The target is a DUF6409 family protein from an unclassified Streptomyces, and the sequence used here may represent just one domain. Its binding site is a patch of strands with loops and helices alongside, offering both nonpolar side chains and polar groups.

Target sequence: MTSPASASATKLLPIGTVIRVRIAKGLSTRVGKAVILSHIDPTDPKSSYGVWFYPAGDAKAGQGGTVTLVFRKEITRVHGALDDLSERTLRHIDRGLRDFGPSHPVRITASSLRLRKRHARLSGI

The starting design is a 79-residue minibinder: GQEEEIRRLEPIVFAQFEKVPRMESGYARFLFTELFDHVMGGRAEYLATGTAEARSEYLRLLRLFNRAFRRHEAAVAAQ

None of these binders has been made or assayed, and every structure and binding effect described is a prediction. Each step alters the working design, the best so far, and is judged against it.

At the outset, the binder's helix 2 lays Y27, F30, L31, L35 and H38 against the target, while helix 3 contributes L61, L64, R67, A68 and R71.

If the binder is given Y27N and H38N, both in helix 2, it is predicted to bind far worse. Y27 packs against target L37, S38, V67 and F100 and hydrogen-bonds to S38, while H38 rests on target F71. The variant has no reliable pose. Asparagine offers much less surface than either ring, but the loss cannot be apportioned between the replacements, and neither is kept.

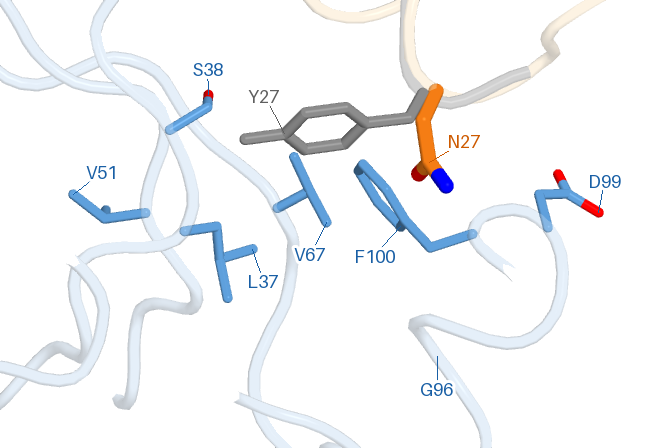
Y27N, laid onto the earlier pose near target L37, S38, V67 and F100, with the old side chain gray, the new one orange and the target's residues blue. These views use one predicted model apiece and draw its polar contacts as dashes; the description keeps to bonds found in a majority of the models.

L31F in helix 2 with L61Y in helix 3, versus the working design: predicted to be much weaker. L31 sits against target G50, V67 and L69, and L61 against F71. Larger, rigid rings may crowd these places, although with no dependable pose either replacement could be responsible. Both leucines stay.

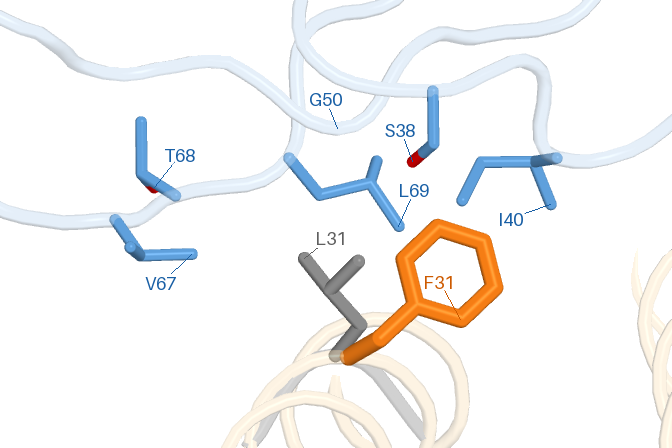
L31F, laid onto the earlier pose beside target G50, V67 and L69.

Taken alone, L31A greatly weakens predicted affinity. Again the binder finds no convincing placement. Alanine's methyl group probably cannot fill the space that leucine occupies over target G50, V67 and L69, which suggests that this nonpolar contact anchors the interface. L31 is retained.

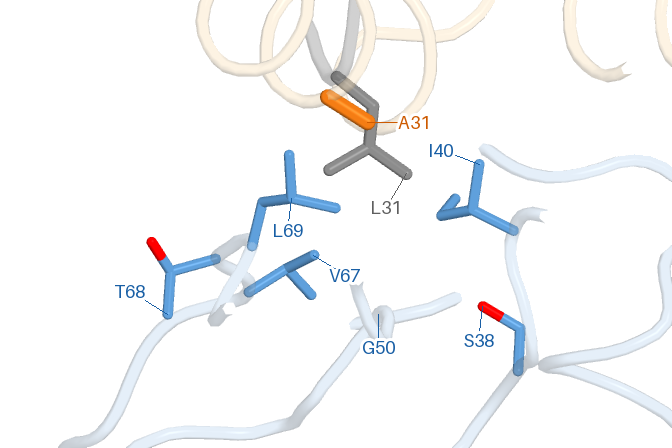
L31A, shown with target G50, V67 and L69.

Given T33S and H38Y in helix 2, the binder is expected to bind worse. T33 has no lasting contact with the target, whereas H38 lies against F71. A tyrosine too large for that spot is a plausible cause, but the variant's pose is uncertain, and serine may also favor the helix differently. The pair is set aside.

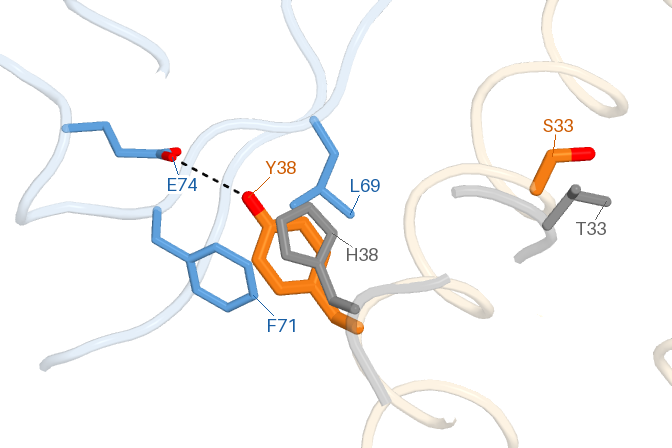
H38Y and T33S, shown with target L69, F71 and E74.

Against the working design, S25D in the loop before helix 2 and L64H in helix 3 are predicted to give stronger binding. S25 has no steady partner, but D25 packs against target H104 and hydrogen-bonds to it. L64 lies against target I40, D41 and S47; H64 packs with S47 and F71 and forms hydrogen bonds to both the side chain and backbone of S48. Histidine seems suited to this border between a polar loop and an aromatic ring.

Elsewhere, binder Y27 trades target L37 for V106, and binder L35 reaches F71, although binder R60 comes near the like charge of target K73. Both replacements are carried forward, their separate contributions unknown.

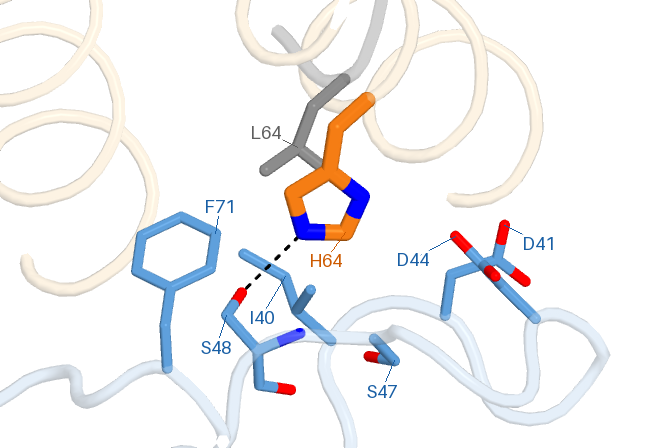
L64H, shown with target I40, D41, D44, S47, S48 and F71.

The replacement Y27H sharply lowers predicted affinity. Tyrosine now lies among target S38, V67, F100, H104 and V106, still hydrogen-bonded to S38. With histidine, no trustworthy pose emerges. The smaller, more polar ring presumably covers this largely nonpolar surface poorly and lacks the reach of the tyrosine hydroxyl. Y27 stays.

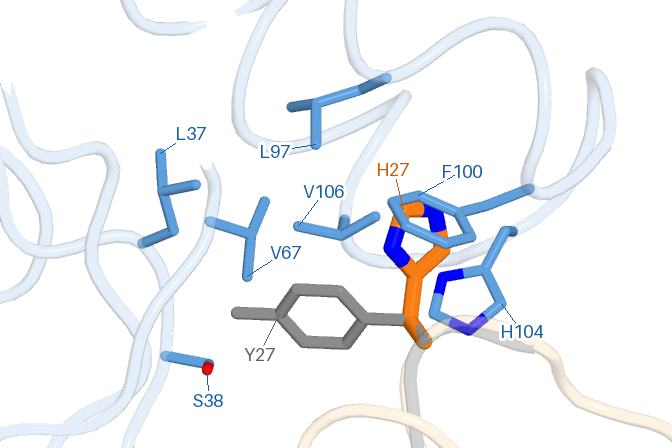
Y27H, laid onto the earlier pose among target S38, V67, F100, H104 and V106.

If helix 2 is given F30L, the binder is predicted to bind better. Phenylalanine touches target V67 and T68, while leucine touches V67 and F100. A smaller, nonaromatic side chain may settle more easily beside V67. Binder H38 also gains a hydrogen bond to target E74, so the benefit need not be wholly local. L30 joins the working design.

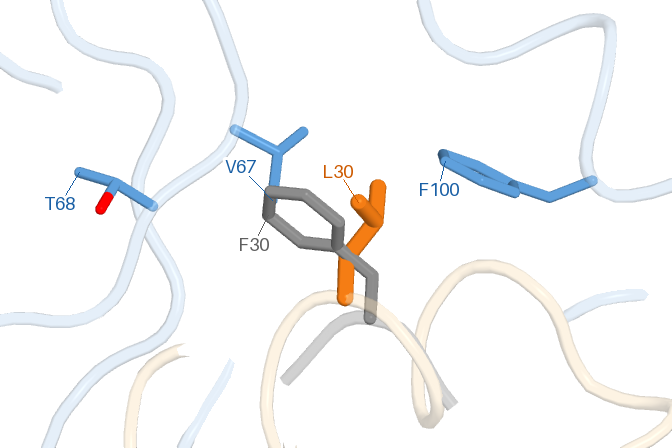
F30L, shown with target V67, T68 and F100.

D25L in the loop with E34L in helix 2, compared with the working design: far weaker in prediction. L25 still touches target H104 but cannot hydrogen-bond to it. L34 packs against target T68 and L69, which glutamate only grazes. The hydrogen bonds from binder H38 to target E74 and from binder H64 to the S48 backbone also disappear, as does binder R60's contact with F71. The added nonpolar contact apparently cannot offset these losses, and the pair is dropped.

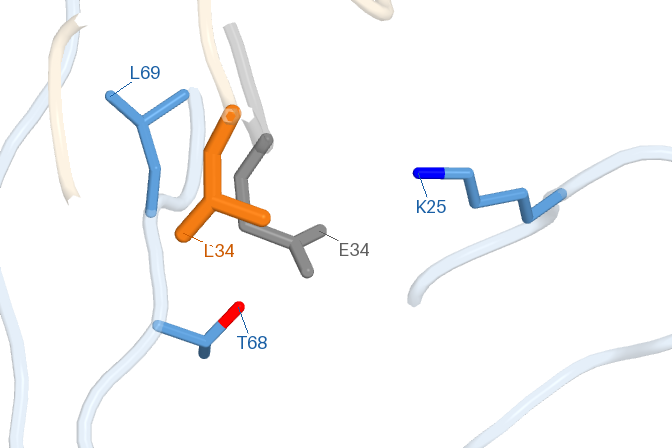
E34L, shown with target K25, T68 and L69.

In helix 2, L35F weakens predicted affinity. Both side chains lie against target L69 and F71, so the ring finds no new partner. Binder L31 picks up target T68, but binder R60 loses F71 and binder A68 loses I40. The extra bulk may be disturbing the fit of helix 3, and leucine is kept.

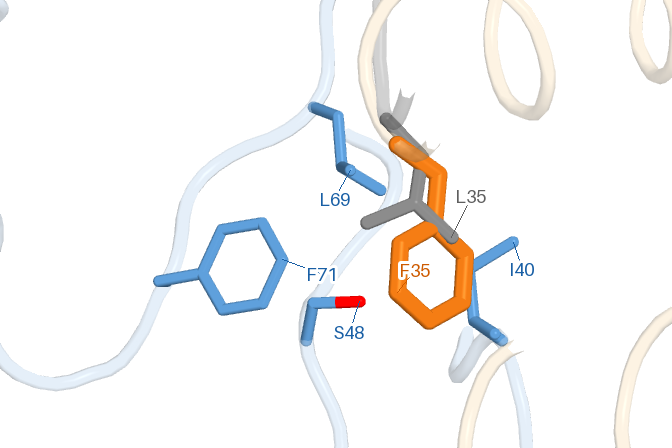
L35F, shown with target I40, S48, L69 and F71.

With Y27F, the binder is predicted to bind worse. Phenylalanine preserves all the packing against target S38, V67, F100, H104 and V106, but lacks the hydroxyl that bonds to S38. The distant bond between binder H38 and target E74 goes too. As the hydroxyl is the only chemical difference, it appears to add something beyond the ring's contribution, and tyrosine remains.

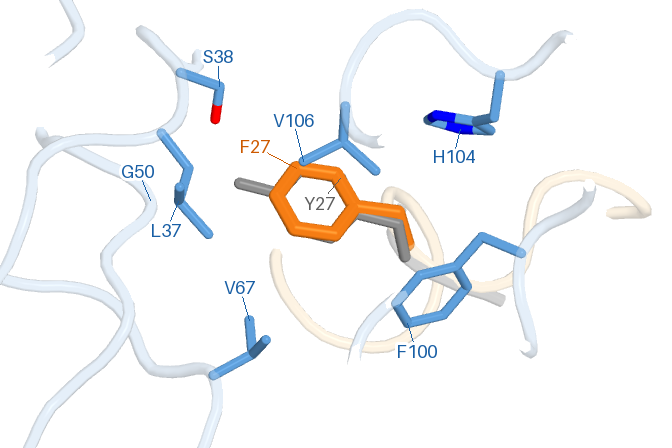
Y27F, shown with target S38, V67, F100, H104 and V106.

Q2E in helix 1, with E34Q and G42A in helix 2, versus the working design: predicted to be about equivalent. Positions 2 and 42 make no regular target contact before or after. Q34 engages more closely than glutamate, packing on target T68 and L69 and hydrogen-bonding to the backbone of V67 and L69. Binder L31 also gains V67, but binder H38 loses its E74 bond, and binder R60 and H64 leave F71. Gains and losses may cancel, and the working design is unchanged.

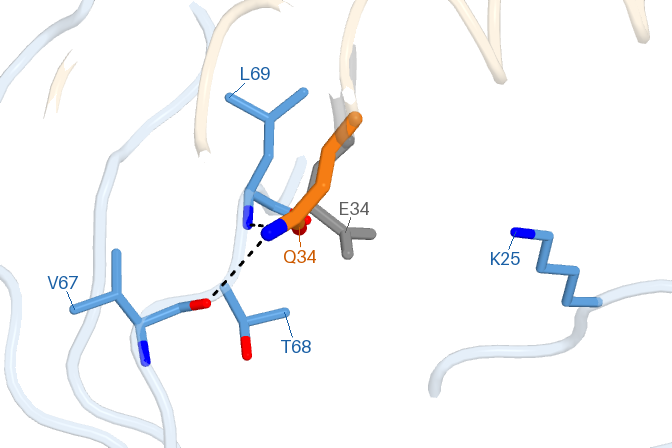
E34Q, shown with target K25, V67, T68 and L69.

Together, E34N, L35Y and D37Q in helix 2 greatly reduce predicted affinity. N34 hydrogen-bonds to target T68, and Y35 adds I40 to its contacts with L69 and F71. However, Q37 gives up the aspartate's salt bridge to target K25, and binder H64 loses its bonds to S48, forming one to D44 instead. A bulky ring at 35 may again unsettle helix 3, though no single cause is isolated. None is adopted.

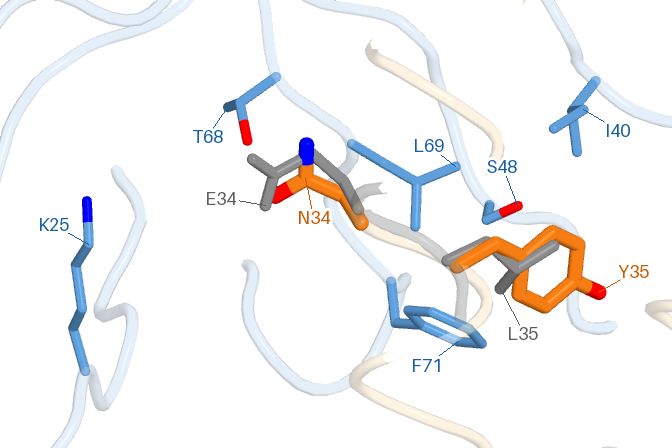
L35Y and E34N, shown with target K25, I40, T68, L69 and F71.

If the binder receives D25Y and H64T, it is expected to bind worse. Y25 leaves target H104 for S103 and S123. The short T64 merely brushes the target loop around D44 and S47, with no bonds to S48. The whole pose shifts: binder G26 forms a backbone hydrogen bond with target F100, and binder Y27 exchanges F100, H104 and V106 for L37 and L97. D25 and H64 may jointly help to set the binder's position, and both stay.

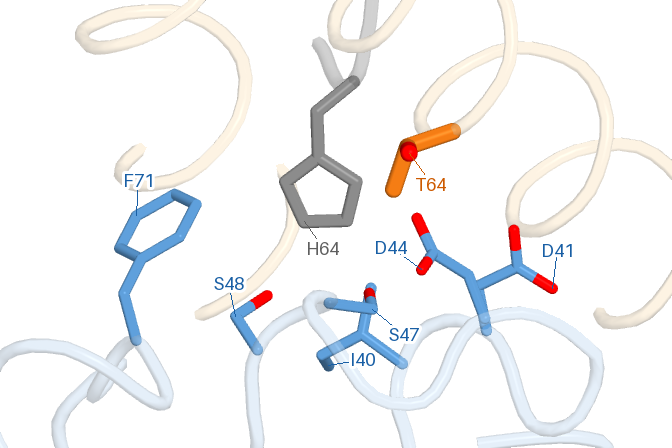
H64T, shown with target I40, D41, D44, S47 and S48.

Relative to the working design, F32L and E34R in helix 2 with A68G in helix 3 are predicted to give stronger binding. R34 packs against target L69, probably through its long nonpolar stem, and binder L31 gains T68. Yet L32 loses phenylalanine's contact with target I40, and G68 scarcely touches that residue, against which alanine packs. Salt bridges from binder D37 to target K25 and binder R71 to target D41 vanish, along with the bond from binder H38 to target E74. The contacts do not explain the gain, and all three replacements go forward as a set.

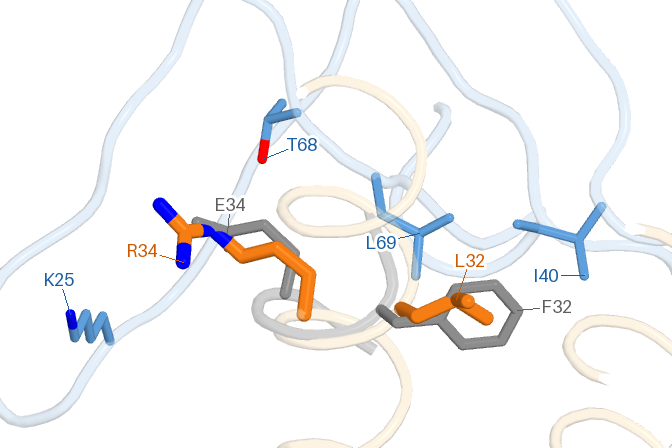
E34R and F32L, shown with target K25, I40, T68 and L69.

Combining Y27F and L35H in helix 2 with R71A in helix 3 severely weakens predicted affinity. F27 again keeps its packing without the bond to target S38. H35 places a polar ring against the nonpolar target residues L69 and F71. A71 gives up arginine's hydrogen bond to the target I40 backbone and its packing on D41 and P42, while binder H64 leaves I40 and bonds to S47. Only Y27F has proved unfavorable alone; the other two plausibly add to the cost. All are discarded.

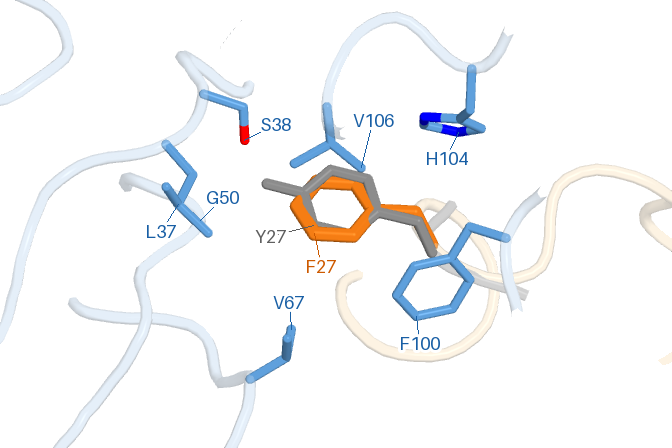
Y27F, shown with target S38, V67, F100, H104 and V106.

Given L30K, the binder is predicted to bind no differently. Leucine at this stage touches only target V67, while lysine touches V67 and F100. Its carbon chain can probably stand in for leucine while the charge remains exposed to water. L30 is kept.

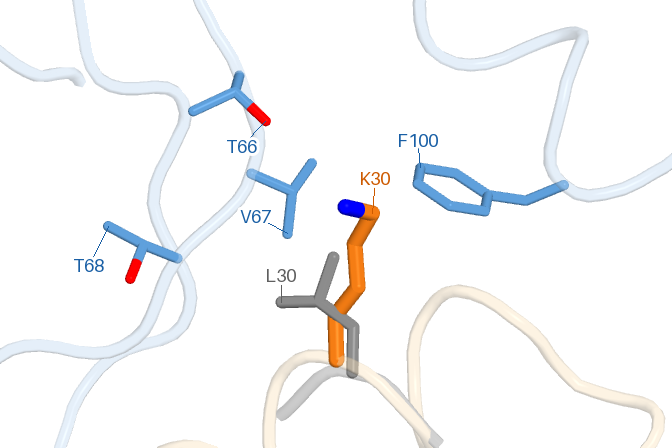
L30K, shown with target T66, V67, T68 and F100.

L30R versus the working design: equivalent in predicted binding. Arginine also packs against target V67 and F100, and adds a hydrogen bond to T66. An exposed bond of this kind may gain little over bonding to water. The position seems to accept several nonaromatic side chains, and leucine stays.

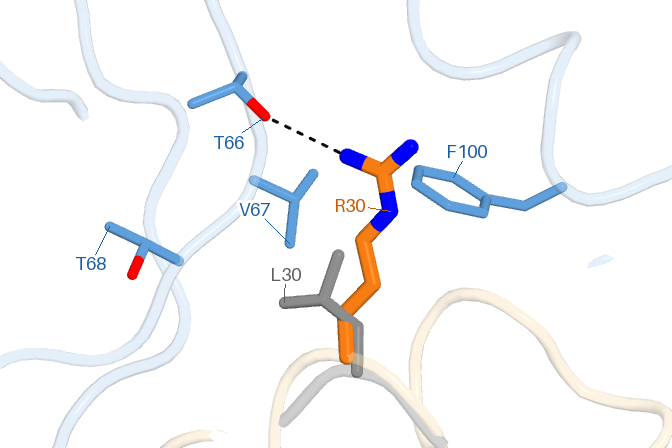
L30R, shown with target T66, V67, T68 and F100.

In helix 3, R67Q with R71K lowers predicted affinity. R67 packs against target D41, forms a salt bridge with it and hydrogen-bonds to T43; glutamine barely reaches D41. K71 keeps a positive charge and touches D41, but loses P42 and the bond to the I40 backbone. Arginine's broad, charged tip appears to suit this acidic loop, though the two replacements cannot be separated. Both arginines remain.

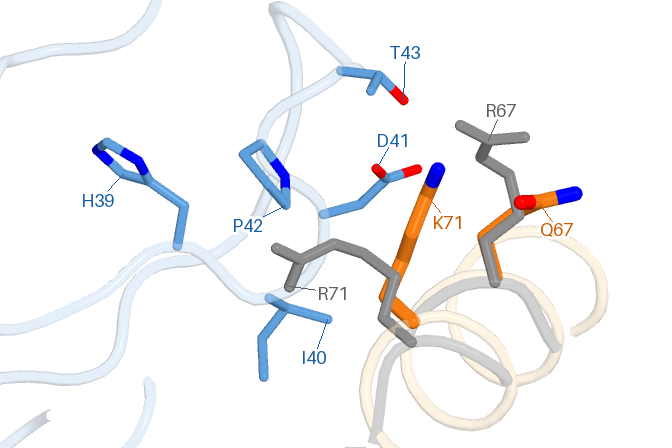
R71K and R67Q, shown with target H39, I40, D41, P42 and T43.

The best design overall carries S25D, F30L, F32L, E34R, L64H and A68G. It has a confidently modelled interface and is predicted to bind far better than the starting design.

Final sequence: GQEEEIRRLEPIVFAQFEKVPRMEDGYARLLLTRLFDHVMGGRAEYLATGTAEARSEYLRLLRHFNRGFRRHEAAVAAQ

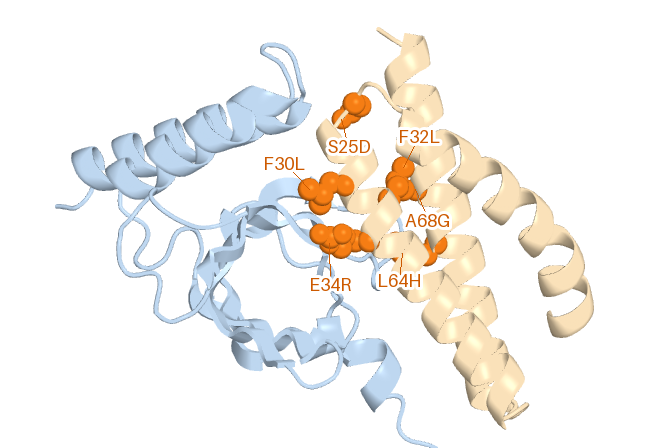
The whole final complex, with the target pale blue, the binder pale orange and the side chains that differ from the start as orange spheres.

For this target, the predictions favor a closely fitted nonpolar center on helix 2. Binder position 27 wants tyrosine, with its ring against target V67, F100, H104 and V106 and its hydroxyl bonded to S38. Leucine suits position 31, over target I40, G50, T68 and L69, and position 35, against L69 and F71. Position 30 accepts leucine, lysine or arginine beside target V67. On evidence from combined replacements only, binder H38 and L61 are best left against target F71.

Around that center, the predictions favor polar partners: binder D25 for target H104, H64 for S48, and R67 and R71 for the loop from I40 to T43. These too are judged only in combination, as are binder L32, R34 and G68. The predictions weigh against a smaller or hydroxyl-free residue at 27, alanine at 31, and rings at 30, 35 and possibly 31. Extra contacts alone bring no assured gain in predicted binding, especially when they come at the expense of the hydrogen bonds to target S38, S48 or H104.